Client: What surface of the target does the binder cover?

Consultant: The target is a DUF6894 domain-containing protein from Sphingomonadales, and the site spans one face of a helix, the loop after it and the C-terminal stretch. All structures and binding effects here are computed, not measured.

Client: The target sequence is MARFYFHIFNDETTIDEEGQELPDLAAAREAAVEAARELVCESVKKGHLNLDHRIEITGEGNARLMTVTFREAFTLTG

The starting minibinder, our first parent, is SNEEAVVAIALQLLERLAKREGLLGSRSLAEILKDSEMRARITPDARYAEIYLRIIGAPIGTVYFLERIGNEWRVVDEYEPPVQ

A model of the two together, with the target as the first chain:
Amino acid sequence: MARFYFHIFNDETTIDEEGQELPDLAAAREAAVEAARELVCESVKKGHLNLDHRIEITGEGNARLMTVTFREAFTLTG
Amino acid sequence: SNEEAVVAIALQLLERLAKREGLLGSRSLAEILKDSEMRARITPDARYAEIYLRIIGAPIGTVYFLERIGNEWRVVDEYEPPVQ
Repeated sequence: MARFYFHIFNDETTIDEEGQELPDLAAAREAAVEAARELVCESVKKGHLNLDHRIEITGEGNARLMTVTFREAFTLTG
Repeated sequence: SNEEAVVAIALQLLERLAKREGLLGSRSLAEILKDSEMRARITPDARYAEIYLRIIGAPIGTVYFLERIGNEWRVVDEYEPPVQ
């Protein structure tokens, strides 16, 4: 278990000061993917989708761990 | 971008299917997406795209064929793929 922080860089920036206890980084990535999907759905309804927007995951002491772009939350193939 | 346009169309199609099936009452579009299959691909020249959707509870999905005309993407055909 570790505490992960999910900072949202969308039309507005939201810094997560509370965090969430999760088993590992893989669990944190899955949580970020789900949150990104929710944000994409909202953005499509508003007509303002930008797949380069992202969620940044940090750990204790603001350690940068991972970035999940909105694009990565969907499966797209060429 | 072309990816953004195709993703937007896929989500609009899912929303319309979900409304028609009565699934949007207490559930958000994101919750329905989680339990549904959605895949998209765009051809390398960005002239064509396919969207596959199988909404929760459906035995088979639907393939939507898209063509880019100017800067707009349009669904130009749809069909149900063969059952495995």

What impact does Arg54Val have on binding strength?

Consultant: Predicted strength decreases. This removes a positive charge from the binder's second strand, but neither version has a reliable placement on the target, so contacts cannot explain the drop. The parent stays.

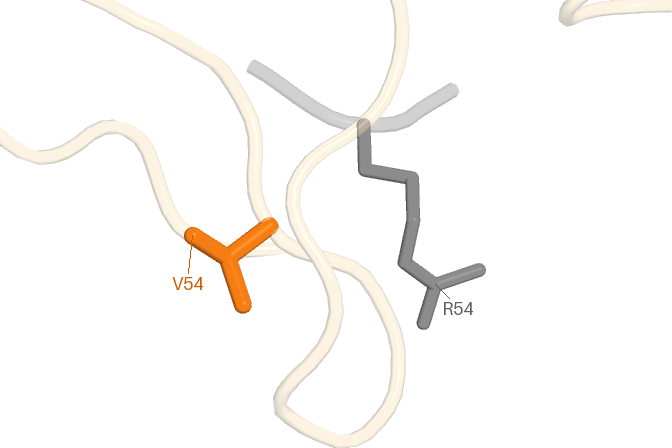
Arg54Val, with no target residue near enough to draw; close-ups show old side chains gray, new ones orange and target residues blue. The close-ups each come from a single predicted structure, whose polar contacts are dashed; the description keeps to bonds found in a majority of the models.

Client: Is Val7Ala harmful or helpful?

Consultant: Harmful, the predictions suggest. It trims a hydrophobic side chain in the binder's first helix. The docking is uncertain before and after, so no particular contact can be blamed, and Val7 stays.

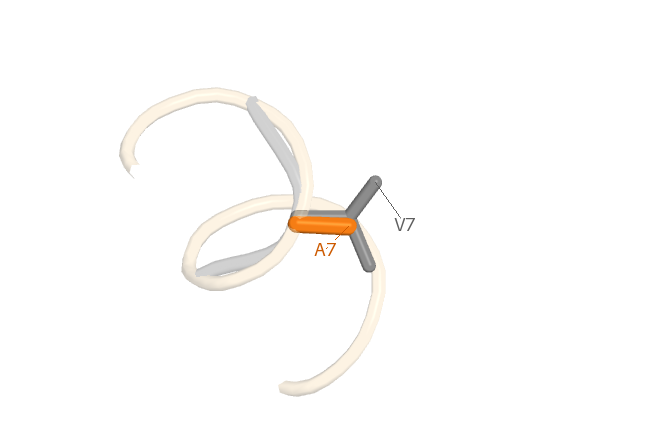
Val7Ala, with no target residue close enough to show.

Client: How would Leu11Phe change engagement with the target?

Consultant: Modelled engagement is about the same. An aromatic ring in the first helix leaves the binding arrangement as unsettled as before, and the parent is retained.

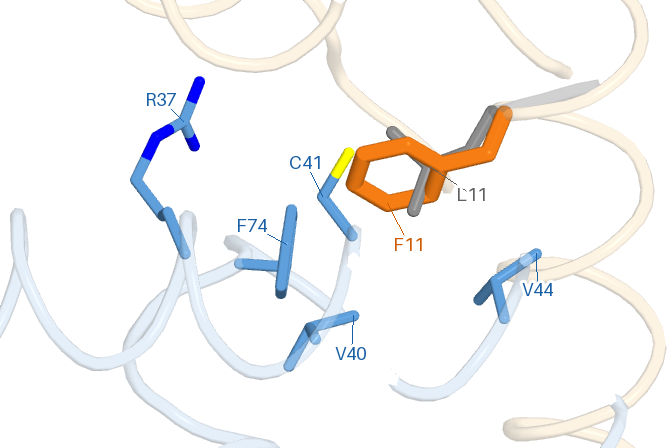
Leu11Phe beside target Arg37, Val40, Cys41, Val44 and Phe74.

Client: Does the Leu11Ile variant outperform the parent?

Consultant: Yes, it is predicted to. The binder now adopts a credible position, with Ile11 against target Val44 and Phe74. Isoleucine matches leucine in size but branches nearer the backbone, so shape probably matters at this hydrophobic patch. This becomes the parent.

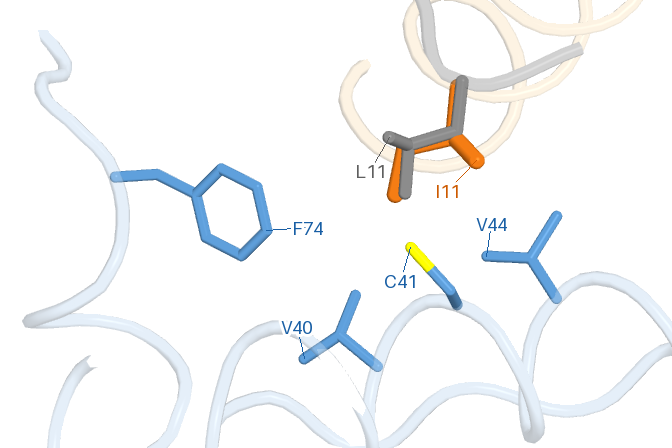
Leu11Ile with target Val40, Cys41, Val44 and Phe74.

Client: What does Ala40Val do to binding strength?

Consultant: Computed strength increases. In the binder's first strand, Ala40 only grazes target Leu76 and Thr77, whereas Val40 forms a backbone-to-backbone hydrogen bond with Thr77. Valine favors extended strands, which may help the chains align. Binder Val7 and Met38 also gain contact with Leu76, although binder Lys34 loses a salt bridge to target Glu34. The mutation carries forward.

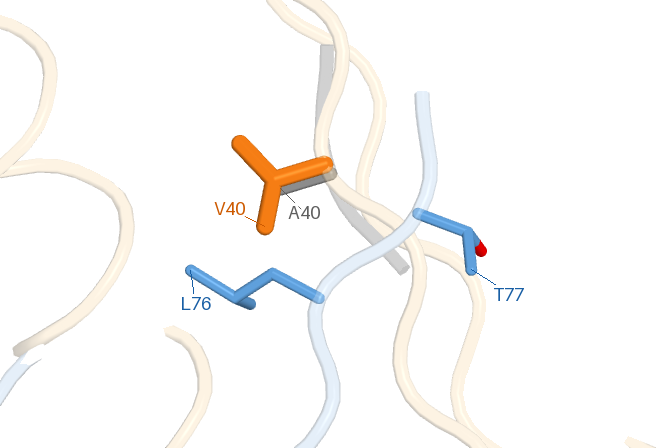
Ala40Val next to target Leu76 and Thr77.

Client: Are Glu4Asp, Leu29Glu and Lys34Glu together harmful or helpful?

Consultant: Very harmful, by prediction, and the binder loses its defined placement. In the parent, first-helix Glu4 touches target Asn50 and Leu51 and hydrogen-bonds to the Leu51 backbone, near the like-charged Asp52. In the second helix, Leu29 meets target Cys41 and Lys34 meets target Arg37. Putting a charge at a hydrophobic contact could be costly, but the three effects cannot be separated. None is kept.

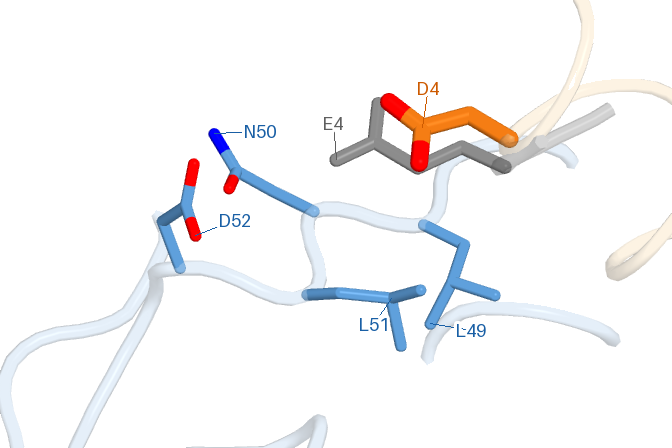
Glu4Asp overlaid on the parent complex, with target Leu49, Asn50, Leu51 and Asp52.

Client: How does Leu33Tyr affect engagement?

Consultant: It greatly weakens predicted engagement. Leu33, in the binder's second helix, nestles against target Arg37 and Phe74, and with tyrosine no dependable complex emerges. The larger ring and its hydroxyl may not fit there, so leucine stays.

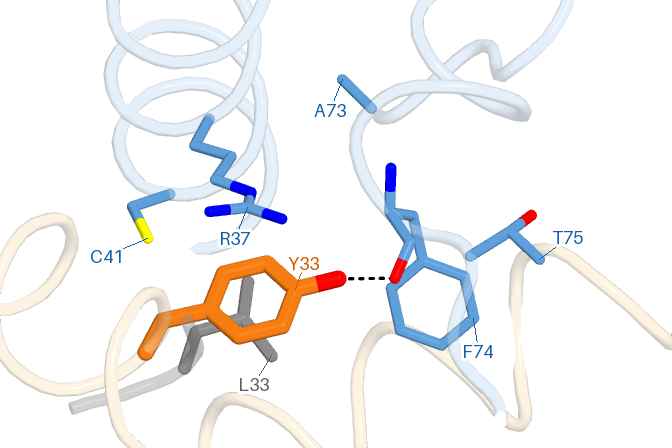
Leu33Tyr among target Arg37, Cys41, Ala73, Phe74 and Thr75.

Client: Would you say Ala30Arg beats the parent?

Consultant: No, it is expected to fall far short. Ala30, also in the second helix, lies against target Arg37 and Glu38, and arginine leaves the docking unresolved. It could in principle pair with Glu38, but crowding or repulsion from Arg37 plausibly dominates. Alanine remains.

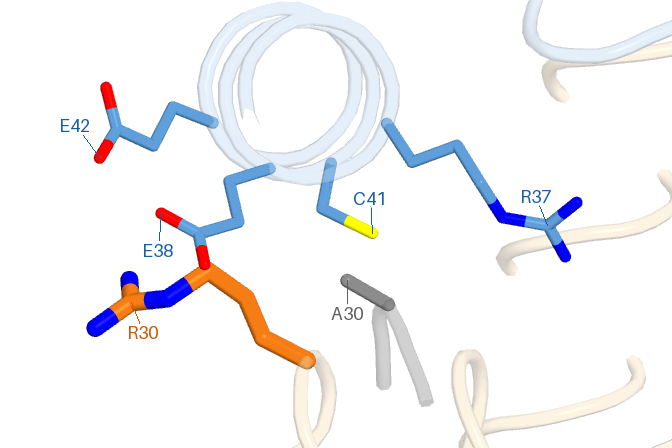
Ala30Arg near target Arg37, Glu38, Cys41 and Glu42.

Client: What is the effect of Leu33Asp on binding strength?

Consultant: Predicted strength drops sharply, and the model cannot place the binder reliably. Aspartate might seem a partner for target Arg37, but it removes the hydrocarbon that meets Arg37 and Phe74. Taken with tyrosine, this suggests the spot needs a nonpolar side chain of moderate size. The parent stands.

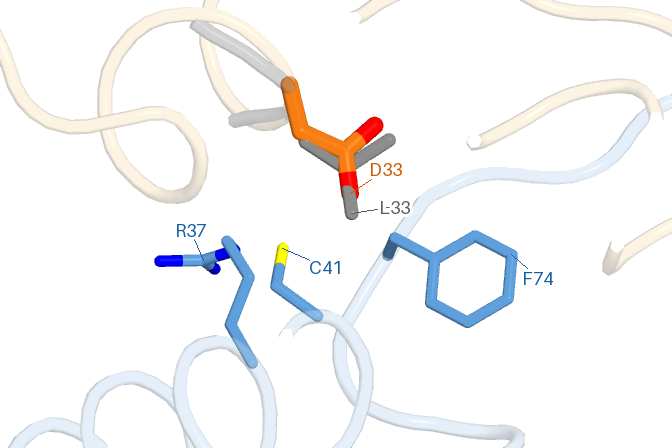
Leu33Asp overlaid on the parent complex, with target Arg37, Cys41 and Phe74.

Client: Does Met38Ile hurt or help?

Consultant: It helps greatly in the predictions. In the binder's first strand, Met38 touches only target Leu76. Ile38 reaches both Phe74 and Leu76, and its backbone hydrogen-bonds with those of Thr75 and Thr77. A stiffer, strand-favoring residue probably steadies the pairing with the target's tail while covering more hydrophobic surface. Binder Glu3 loses contact with target Leu51, but this is the new parent.

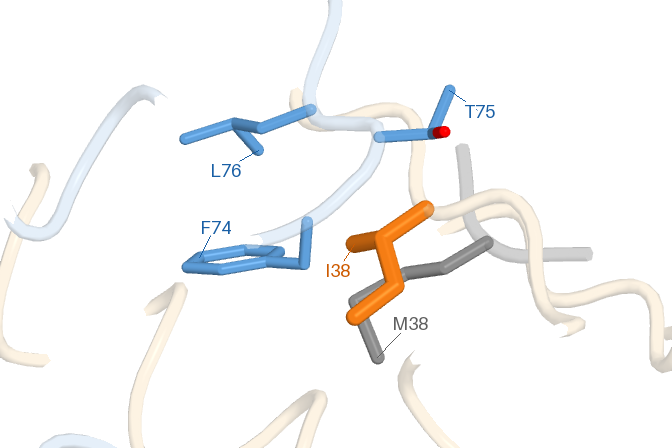
Met38Ile alongside target Phe74, Thr75 and Leu76.

Client: How would Ala30Ile alter engagement?

Consultant: Modelled engagement becomes much weaker. Alanine's snug contact with target Arg37 and Glu38 gives way to an uncertain placement. Since isoleucine is uncharged, bulk looks like the problem it shares with arginine. Ala30 is retained.

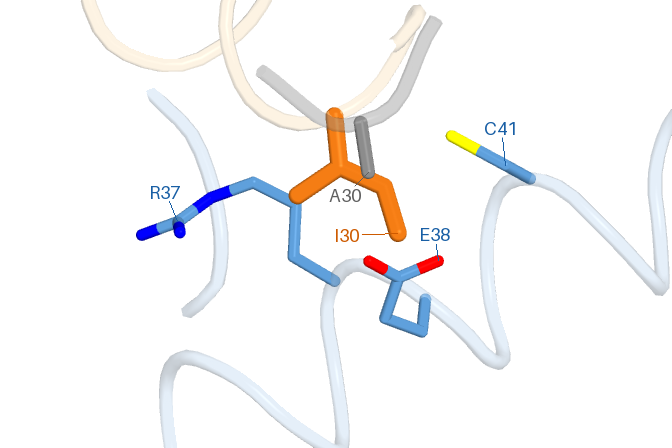
Ala30Ile overlaid on the parent complex, with target Arg37, Glu38 and Cys41.

Client: Does Ala30Ile combined with Arg41Asp and Glu50Phe surpass the parent?

Consultant: No, it is predicted to do far worse, again without a trustworthy docking. In the parent, first-strand Arg41 touches target Gly78 and hydrogen-bonds to its backbone, while second-strand Glu50 makes no consistent contact. Ala30Ile is already very damaging alone, so we learn only that the other two do not rescue it. All are dropped.

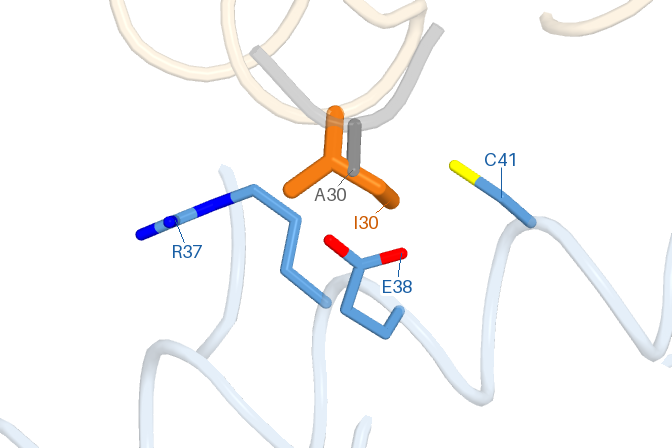
Ala30Ile from the triple variant, superimposed on the parent complex near target Arg37, Glu38 and Cys41.

Client: What impact do Ser28His, Ala30Ser and Glu37Tyr have together?

Consultant: Computed binding strength decreases. Binder Ser28, in a loop, brushes target Glu38, and histidine makes no lasting contact. Ser30 preserves alanine's contacts with target Arg37 and Glu38, consistent with room for a small residue. In the first strand, Tyr37 keeps glutamate's contact with target Thr75 and adds packing and a hydrogen bond with Thr77. The contacts do not readily explain the decline or single out a cause, and the parent stays.

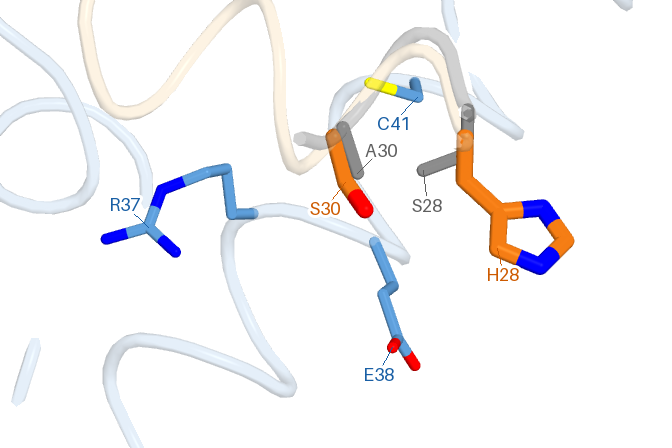
Ala30Ser and Ser28His with target Arg37, Glu38 and Cys41.

Client: Is the set Ala8Tyr, Leu33Lys and Ser36Asn harmful or helpful?

Consultant: Strongly harmful in the model, with no convincing bound arrangement. In the parent, first-helix Ala8 lightly touches target Val44 and Leu49, and first-strand Ser36 skims target Thr75. Lys33 replaces the leucine against target Arg37 and Phe74 with a positive charge. The other Leu33 variants make it a suspect, though tyrosine's bulk may also count. None carries forward.

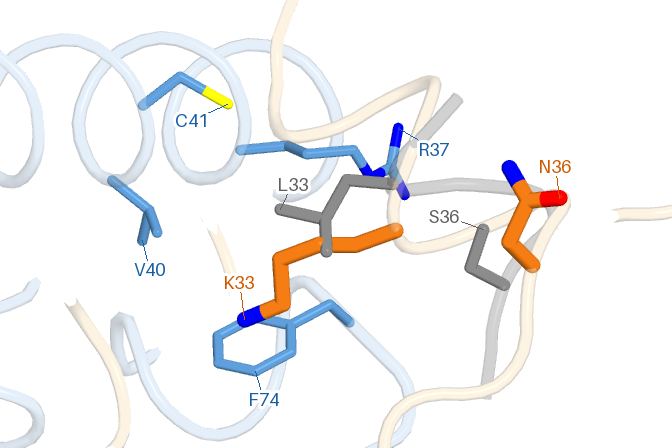
Leu33Lys and Ser36Asn overlaid on the parent complex, with target Arg37, Val40, Cys41 and Phe74.

Client: How would Glu4Asp, Ala8Val and Gly61Ala change engagement?

Consultant: They strengthen predicted engagement. Where Ala8 makes only glancing contact, Val8 fits against target Val44, Gly47, His48 and Leu49. Asp4 keeps the hydrogen bond to the target's Leu51 backbone, touches Leu49 and Asn50, and no longer has Glu4's close approach to Asp52. Binder Glu3 and Val7 gain contact with Leu51, while position 61, in the third strand, has no steady contact either way.

Fuller packing and less repulsion are plausible reasons, though no mutation is isolated. Glu4Asp is evidently tolerable in this setting, which casts more suspicion on its earlier companions, Leu29Glu and Lys34Glu. All three mutations enter the parent.

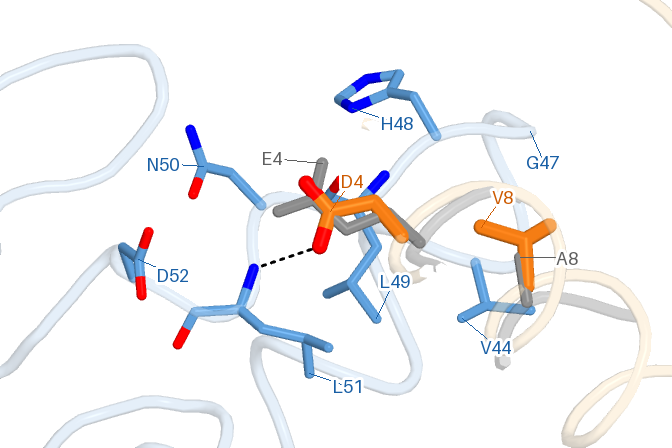
Glu4Asp and Ala8Val with target Val44 and the loop from Gly47 to Asp52.

Client: Does the variant with Val7Gly, Ile11Leu and Ile38Ser outperform the parent?

Consultant: No, its predicted binding is far poorer. In the parent, Val7 contacts target Leu49, Leu51, Phe74 and Leu76, Ile11 meets Val44 and Phe74, and Ile38 joins the tail through packing and backbone hydrogen bonds. The binder now sits differently, and none of the replacements holds a consistent contact. Disrupting three hydrophobic contacts around Phe74 probably undoes the interface, though each one's share is unknown. The parent is kept.

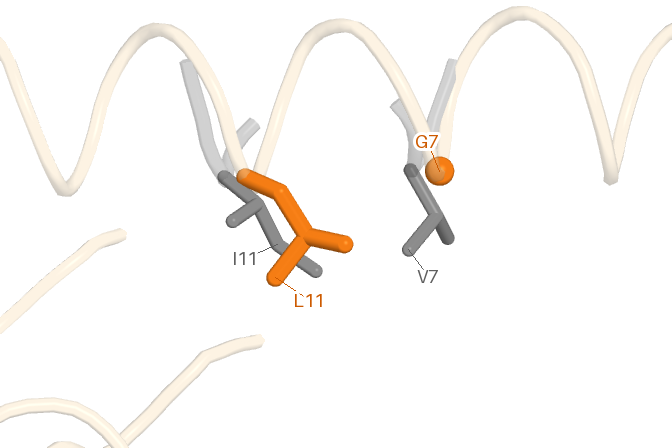
Val7Gly and Ile11Leu, with the parent overlaid on the new placement and no target residue within drawing range.

Client: Which design is best overall?

Consultant: The one carrying Glu4Asp, Ala8Val, Leu11Ile, Met38Ile, Ala40Val and Gly61Ala. It has a confidently modelled interface and is predicted to bind far better than the start.

Its sequence is SNEDAVVVIAIQLLERLAKREGLLGSRSLAEILKDSEIRVRITPDARYAEIYLRIIGAPIATVYFLERIGNEWRVVDEYEPPVQ

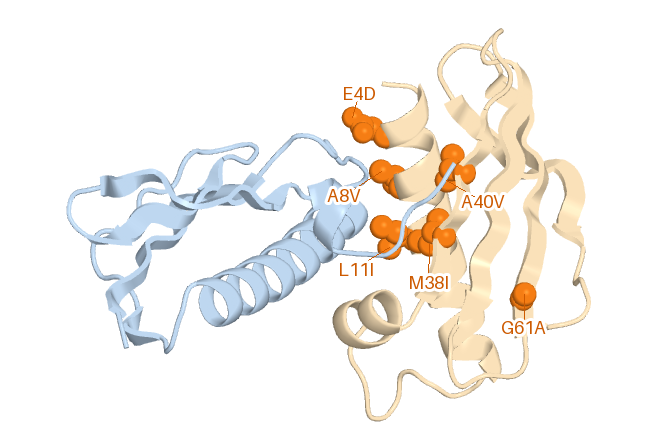
The final complex, with the target pale blue, the binder pale orange and side chains that differ from the start as orange spheres.

Client: So what does this target want from a binder?

Consultant: The predictions favor branched hydrophobic side chains at binder positions 7, 8 and 11, covering target Val44, Leu49, Leu51, Phe74 and Leu76. They also favor strand-forming Ile38 and Val40, which pack against the target's tail and pair with its backbone at Thr75 and Thr77. Against the target helix, they prefer a tiny residue at binder position 30 and leucine at 33.

Around the edges of the modelled interface, binder Glu3 forms a salt bridge with target Arg71, and Asp4 and Arg41 hydrogen-bond to the target backbone, although their individual value is untested. The things to avoid are bulk at 30, charge or a large polar ring at 33, and stripping away the hydrophobic side chains that surround target Phe74.